The starting design is a 112-residue nanobody directed at an FHA domain-containing protein from Leucobacter.

Target sequence: MVVPRRGTWGLELPDGEVLELLGDDVVLGRKPEPQEGATTLQIVDPTRTMSKTHARLRRRGEDWTIEDLRSTNGVALVDEGGETIPLEAGREYEAVEQLIIGTLPVRLRRIS

Starting nanobody: EVQLVESGGGLVQAGGSLRLSCVASGITVSKTVLAWYRQPPGNERDWVATIYRENTFYADSVKGRFTVSRDNAKNTLYLQMNSLEPEDTATYYCWDMFREIWGQGTLVTVSS

A model of the two together, with the target as the first chain:
Amino acid sequence: MVVPRRGTWGLELPDGEVLELLGDDVVLGRKPEPQEGATTLQIVDPTRTMSKTHARLRRRGEDWTIEDLRSTNGVALVDEGGETIPLEAGREYEAVEQLIIGTLPVRLRRIS
Amino acid sequence: EVQLVESGGGLVQAGGSLRLSCVASGITVSKTVLAWYRQPPGNERDWVATIYRENTFYADSVKGRFTVSRDNAKNTLYLQMNSLEPEDTATYYCWDMFREIWGQGTLVTVSS
Repeated sequence: MVVPRRGTWGLELPDGEVLELLGDDVVLGRKPEPQEGATTLQIVDPTRTMSKTHARLRRRGEDWTIEDLRSTNGVALVDEGGETIPLEAGREYEAVEQLIIGTLPVRLRRIS
Repeated sequence: EVQLVESGGGLVQAGGSLRLSCVASGITVSKTVLAWYRQPPGNERDWVATIYRENTFYADSVKGRFTVSRDNAKNTLYLQMNSLEPEDTATYYCWDMFREIWGQGTLVTVSS
């Protein structure tokens, strides 16, 4: 390729479905509200713990940040030891591969 | 080395029950997302159930009949299958979401 390609990323759900993250700024939830400059990602959450507008993923090169948009049930990171690290709402954190949105485990991964 | 080894499959009459086991090694079952999938003859793998910490998730086709659980002391995942139907005939696989590791499968045949 003559132009370097940025990787395509997605969120893998517990049933193995992978939802593509479109763009560099993505608001996710079970019925997310549009935000200026962001795409939306609607997630069908069988745990019923996801807020309509739950979290926001922002891309910084090949890394992502995540922000809890003051959701009812929160966001957590999962470290390599399996320990959950809950986020403060409204604060941007470096995202890791393993995330919990409400009580729904997801995997942030490159899909291309 | 990470391994998942399924057992407990067999031939059972419709209306009967079976309990499948998945013994894990190289991972701790309480610190990952584990699922059961099944592959009916001549078809693609279908998601059945997932467990993560205190949360369980089920496909609509098995809800109320199947129960996923784990025994942390034995590092083992279980699938209790009740009220079995011929449509439940499949090879059942254990799957680790975070490492993308599959077991070898165990065949369940439900006769009418």

All structures and outcomes here are computed, and none has been tested by experiment. Residues are numbered sequentially along each chain rather than by an antibody scheme.

The nanobody's CDR2 lies against target loops, with Thr50 at Pro14, Phe57 beside Pro46 and Thr47, and Asn55 hydrogen-bonded to the Thr103 backbone, while Tyr52 covers target Ile100 and Pro105. CDR3 meets the target's strands through Met97, Phe98 and Glu100. From CDR1, Lys31 and Val33 touch target Gly82 and Pro105 respectively, and framework Trp47 rests against target Asp15.

## Candidate 1: Y52L

With Y52L in CDR2, binding is expected to decrease relative to the running best, the starting design. Tyr52 lies against target Ile100 and Pro105, whereas the leucine variant cannot be placed with confidence. Leucine is hydrophobic too, but perhaps lacks the flat face needed to cover these residues.

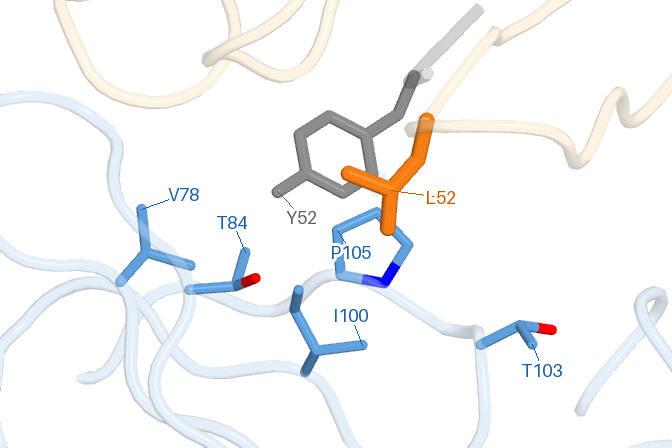
Y52L near target Ile100 and Pro105, with the old side chain gray, the new one orange and target residues blue. Here and below, any dashes link polar atoms that lie close in one sampled model; the text goes by what most predictions agree on, which may be fewer bonds.

## Candidate 2: F57W

Predicted binding after F57W in CDR2 improves greatly. Phe57 touches target Pro46, Thr47 and Leu104; tryptophan keeps these and also reaches Pro14 and Pro105. Proline rings stack well against aromatic faces, so the larger indole probably helps by spanning more of this surface. F57W enters the running best.

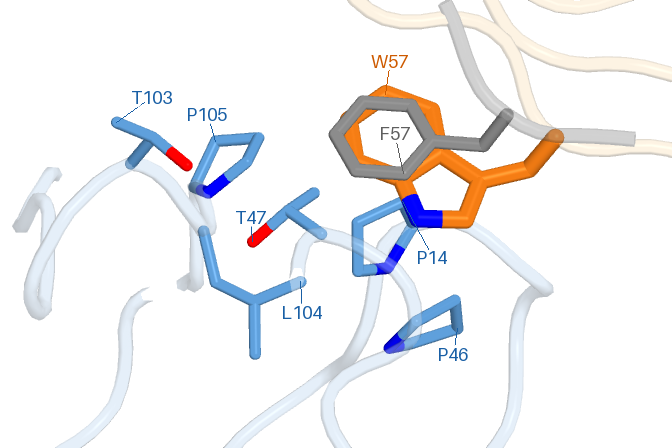
F57W among target Pro14, Pro46, Thr47, Leu104 and Pro105.

## Candidate 3: F98V

The computed effect of F98V in CDR3 is strongly unfavorable for binding. Phe98 rests against target Gln98 and Pro105 in the running best, and with valine no reliable arrangement emerges. The short, branched side chain may be unable to bridge them.

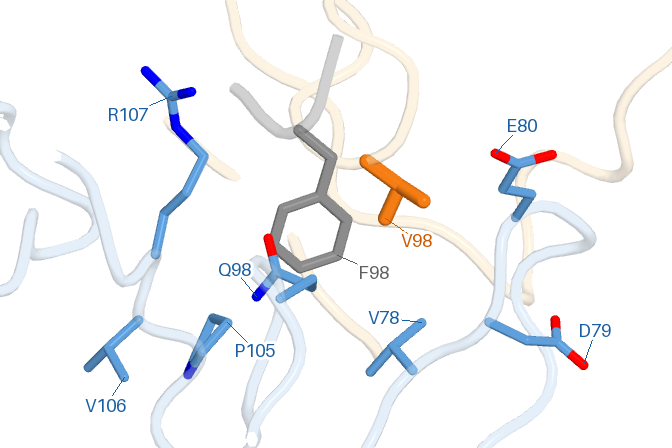
F98V beside target Gln98 and Pro105.

## Candidate 4: R99Y

Once R99Y is made in CDR3, binding is expected to stay about level with the running best. Arginine and tyrosine both hydrogen-bond to the backbone of target Glu80, which suggests that the positive charge matters little here. Arg99 is kept.

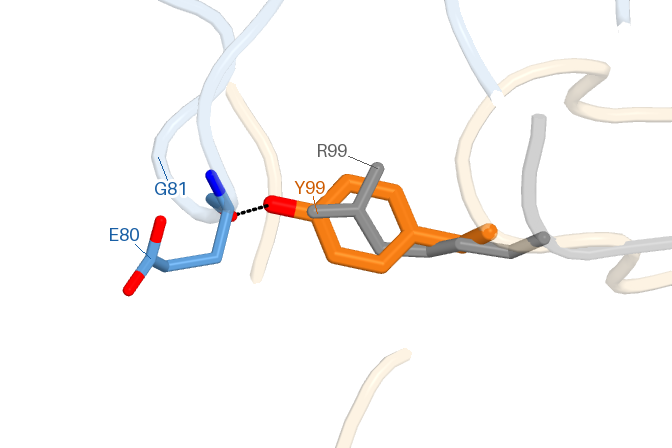
R99Y next to target Glu80 and Gly81.

## Candidate 5: E100L

Modelled binding deteriorates after E100L in CDR3. Glu100 forms salt bridges with target Arg107 and Arg109, although it also sits near the like-charged Glu12. Leucine still touches Arg107 but cannot pair with either charge. Binder Lys31 also loses target Gly82, and binder Met97 loses Leu13. The salt bridges appear to be worth more than relief from the repulsion.

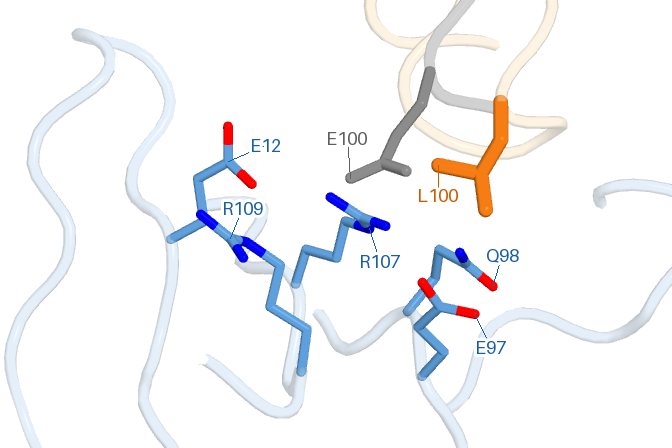
E100L with target Glu12, Arg107 and Arg109.

## Candidate 6: Y52Q

For Y52Q in CDR2, the predicted effect on binding is highly unfavorable. The tyrosine's contacts with target Ile100 and Pro105 give way to an uncertain placement of the binder. A flexible, polar amide is plausibly a poor substitute for a ring on this nonpolar patch.

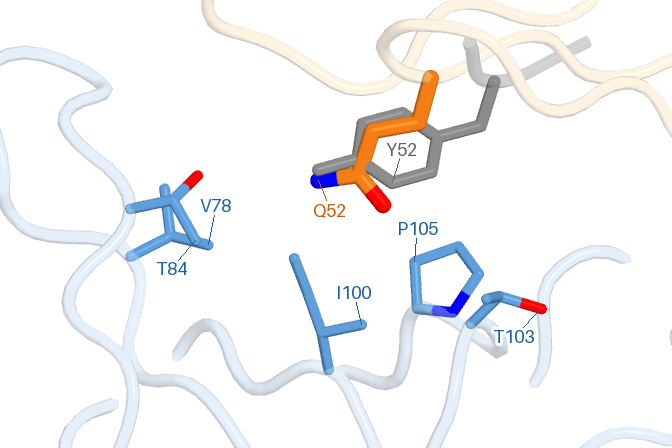
Y52Q facing target Ile100 and Pro105.

## Candidate 7: N55R

With N55R in CDR2, binding is expected to fall below that of the running best. Asn55 now leans against target Thr47, and arginine does the same without finding a charged partner. Elsewhere, binder Lys31 loses its contact with target Gly82. These small differences do not clearly explain the decline.

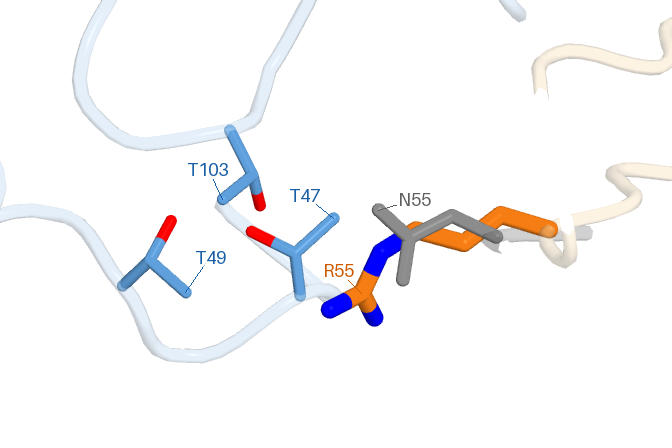
N55R near target Thr47, Thr49 and Thr103.

## Candidate 8: F98W

Predicted binding after F98W in CDR3 improves substantially. Tryptophan preserves phenylalanine's contacts with target Gln98 and Pro105 and extends to Val78 and Ile100. It also hydrogen-bonds to the Val106 backbone, while its own main chain bonds to Arg107. Neighboring binder Met97 gives up target Leu13 and Arg107 and gains Pro105.

The indole seems well suited to this site, offering both a broad nonpolar face and an NH that can bond to a strand's backbone. F98W joins F57W in the running best.

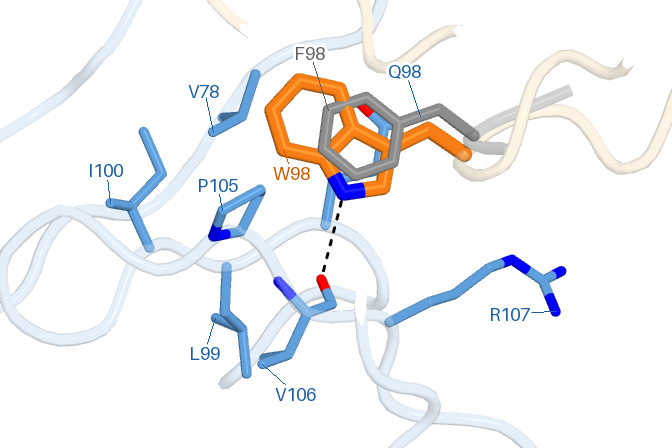
F98W among target Val78, Gln98, Ile100, Pro105, Val106 and Arg107.

## Candidate 9: M97Y

The computed effect of M97Y in CDR3 is markedly unfavorable for binding. Met97 touches target Pro105 and Val106. Tyrosine adds Glu12, Leu13, Pro14 and Arg107, with hydrogen bonds to the Glu12 and Arg107 backbones. Binder Trp98 gains other contacts, but loses target Ile100 and its bond to Val106, and binder Trp47 loses a bond to the Pro14 backbone. The bulky ring may win its contacts by displacing better ones nearby.

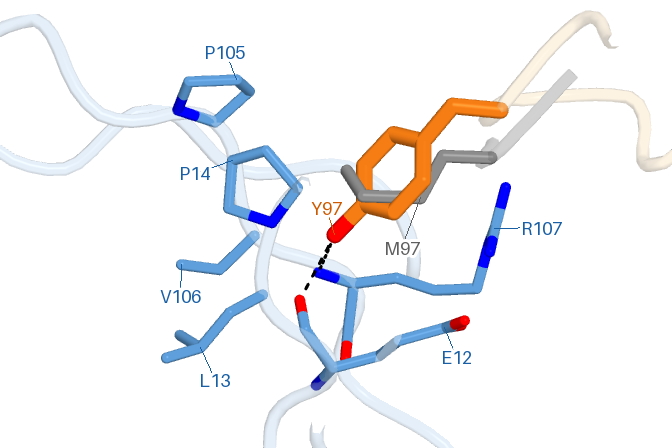
M97Y beside target Glu12, Leu13, Pro14, Pro105, Val106 and Arg107.

## Candidate 10: Y52L

When Y52L is tried in CDR2 of the current running best, binding is expected to decrease sharply. Tyr52 still covers target Ile100 and Pro105, and leucine again leaves the complex without a dependable model. The tryptophans at 57 and 98 apparently cannot make up for the missing ring.

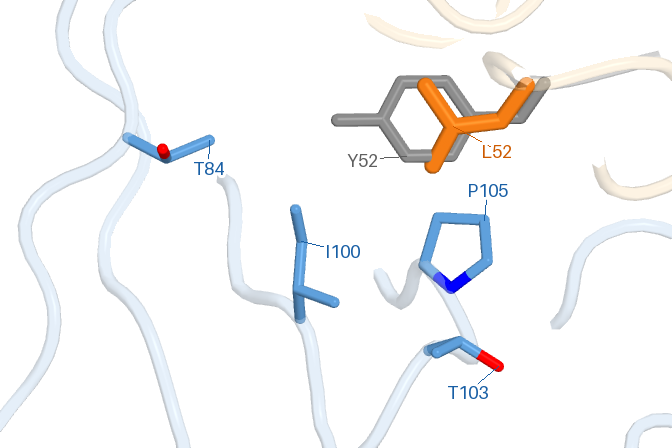
Y52L with target Thr84, Ile100, Thr103 and Pro105.

## Candidate 11: M97A

Modelled binding deteriorates severely after M97A in CDR3. Methionine lies along target Pro105 and Val106, whereas the alanine variant has no trustworthy placement. Taken with the tyrosine result, this suggests a space that needs filling, but by something slimmer and more flexible than a ring.

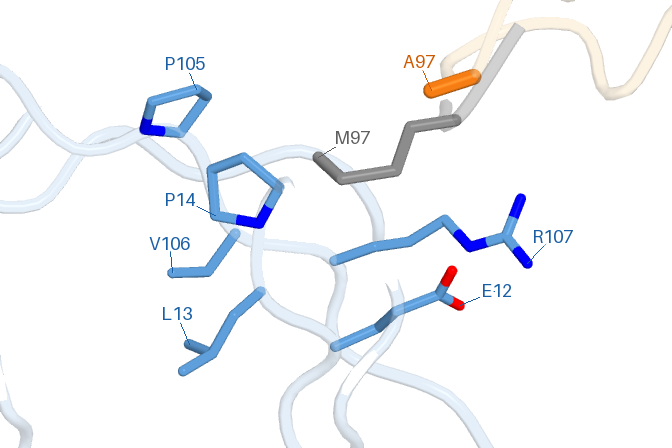
M97A near target Pro105 and Val106.

## Candidate 12: T50N and Y52W

The predicted effect of T50N with Y52W, both in CDR2, is strongly unfavorable for binding. Before the replacements, Thr50 touches target Pro14 and hydrogen-bonds to its backbone, and Tyr52 covers Ile100 and Pro105. Afterwards the binder's position is unresolved. Asparagine may disturb the fit at Pro14, or tryptophan may be too large, but their effects cannot be separated.

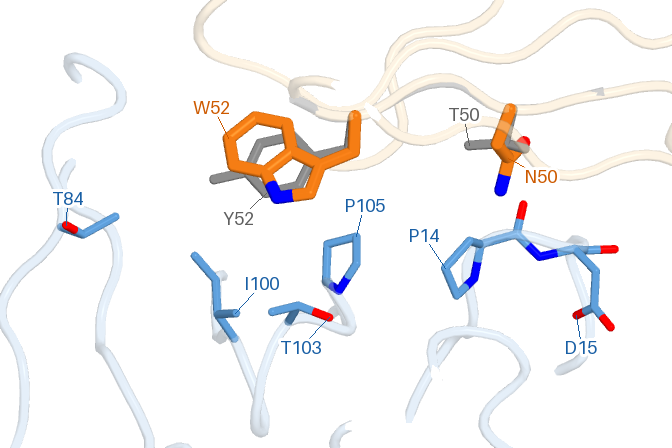
T50N and Y52W, laid onto the earlier design's pose, near target Pro14, Asp15, Ile100 and Pro105.

## Candidate 13: Y52F and W95H

With Y52F in CDR2 and W95H in CDR3, binding is expected to increase relative to the running best. Phenylalanine maintains the contacts with target Ile100 and Pro105, so the tyrosine hydroxyl appears dispensable. Trp95 touches target Glu12, while histidine has no consistent partner on the target. Binder Met97 picks up Glu12, and binder Glu100 no longer lies snugly against target Arg107, though their salt bridge persists.

The contacts offer no clear reason for the gain, and neither replacement can be credited alone. Both are carried forward.

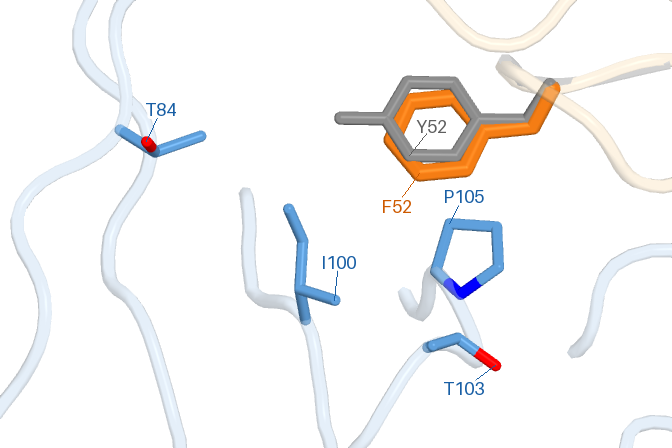
Y52F against target Ile100 and Pro105.

## Candidate 14: K31R and T50Y

Predicted binding after K31R in CDR1 and T50Y in CDR2 deteriorates greatly. Arginine keeps lysine's salt bridge with target Glu83 and trades contact with Gly82 for a bond to the Gly81 backbone. Tyrosine still touches target Pro14 but lacks threonine's bond to its backbone. Binder Met97 gains Pro14, yet binder Trp47 loses its bond there and Trp57 loses both Pro14 and Pro105. Crowding by tyrosine is plausible, although neither replacement is tested alone.

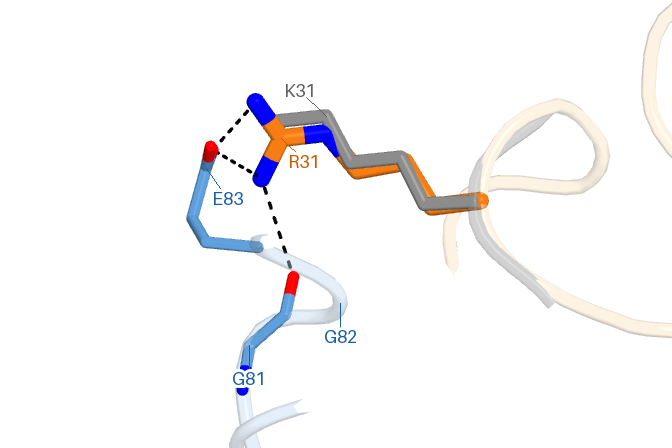
K31R beside target Gly81, Gly82 and Glu83.

## Candidate 15: W98E

The computed effect of W98E in CDR3 is highly unfavorable for binding. Glutamate retains only target Gln98, giving up Val78, Ile100, Pro105 and the bond to Val106. Binder Met97 shifts from target Glu12 and Val106 to Pro14, and binder Arg99 loses its bond to Glu80. A new bond from binder Arg53 to target Thr84 and renewed contact between Glu100 and Arg107 do not compensate. A carboxylate probably suits this largely nonpolar site poorly.

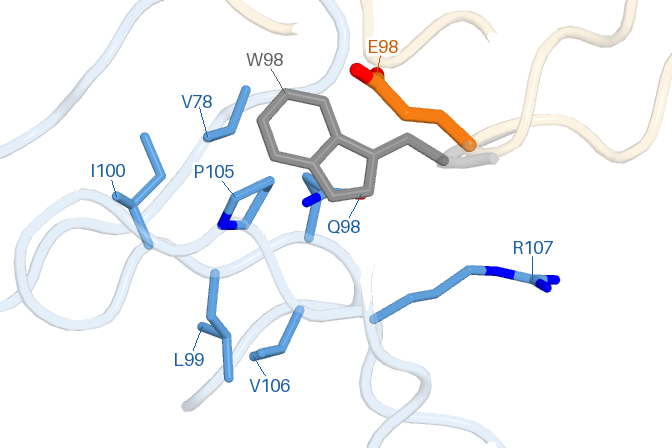
W98E with target Val78, Gln98, Ile100, Pro105 and Val106.

## Candidate 16: W98S

Once W98S is made in CDR3, binding is expected to drop far below that of the running best. Serine hydrogen-bonds to target Gln98, and its main chain bonds to Arg107, but tryptophan's nonpolar contacts and bond to Val106 disappear. Binder Met97 and Glu100 rearrange as in the glutamate variant. Since serine is uncharged, the missing aromatic surface is the likely common cause.

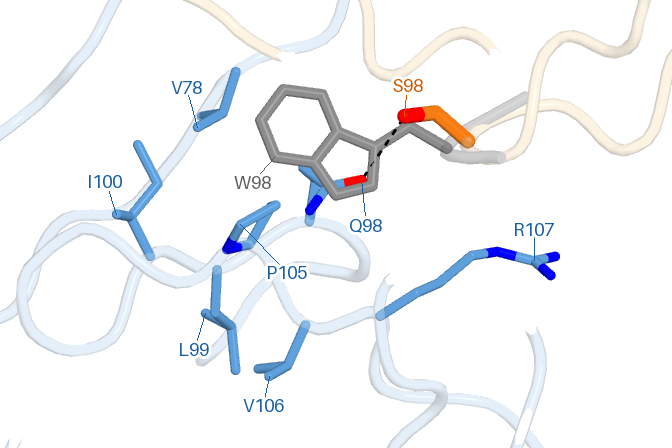
W98S with target Gln98, Ile100, Pro105 and Arg107.

The best design overall is candidate 13, which carries Y52F, F57W, W95H and F98W. Its interface is modelled with confidence, and it is predicted to bind far better than the starting nanobody.

Final nanobody: EVQLVESGGGLVQAGGSLRLSCVASGITVSKTVLAWYRQPPGNERDWVATIFRENTWYADSVKGRFTVSRDNAKNTLYLQMNSLEPEDTATYYCHDMWREIWGQGTLVTVSS

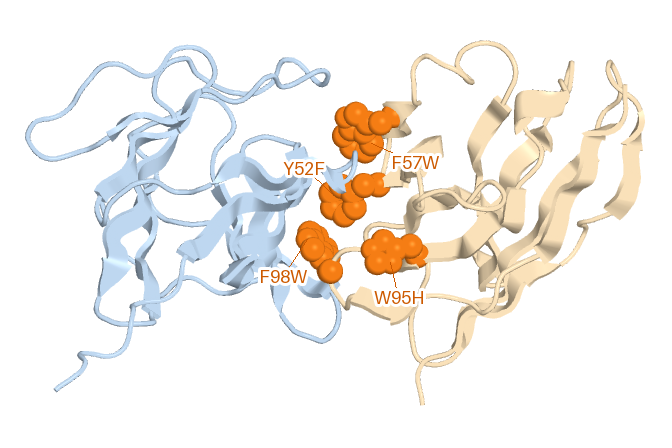
The final complex, with the target pale blue, the binder pale orange and side chains that differ from the start as orange spheres.

The predictions favor a binder that surrounds target Pro105 with aromatic side chains. Tryptophan at binder position 57 extends to target Pro14, Pro46 and Thr47, and tryptophan at 98 covers Val78, Gln98 and Ile100 while bonding to the Val106 backbone. Position 52 suits a six-membered aromatic ring over Ile100 and Pro105, with phenylalanine favored in combination with His95. Around these, the models prefer flexible methionine at 97 and an acid at 100 to pair with target Arg107. Threonine at 50 is worth keeping for its bond to the Pro14 backbone, although it is only ever replaced alongside another residue. Position 99 accepts either arginine or tyrosine.

The predictions argue against leucine or glutamine at 52, small or acidic residues at 98, alanine or tyrosine at 97, leucine at 100 and arginine at 55. Added bulk appears to help where it reaches uncovered nonpolar surface, and to hurt where it unsettles the neighboring tryptophans.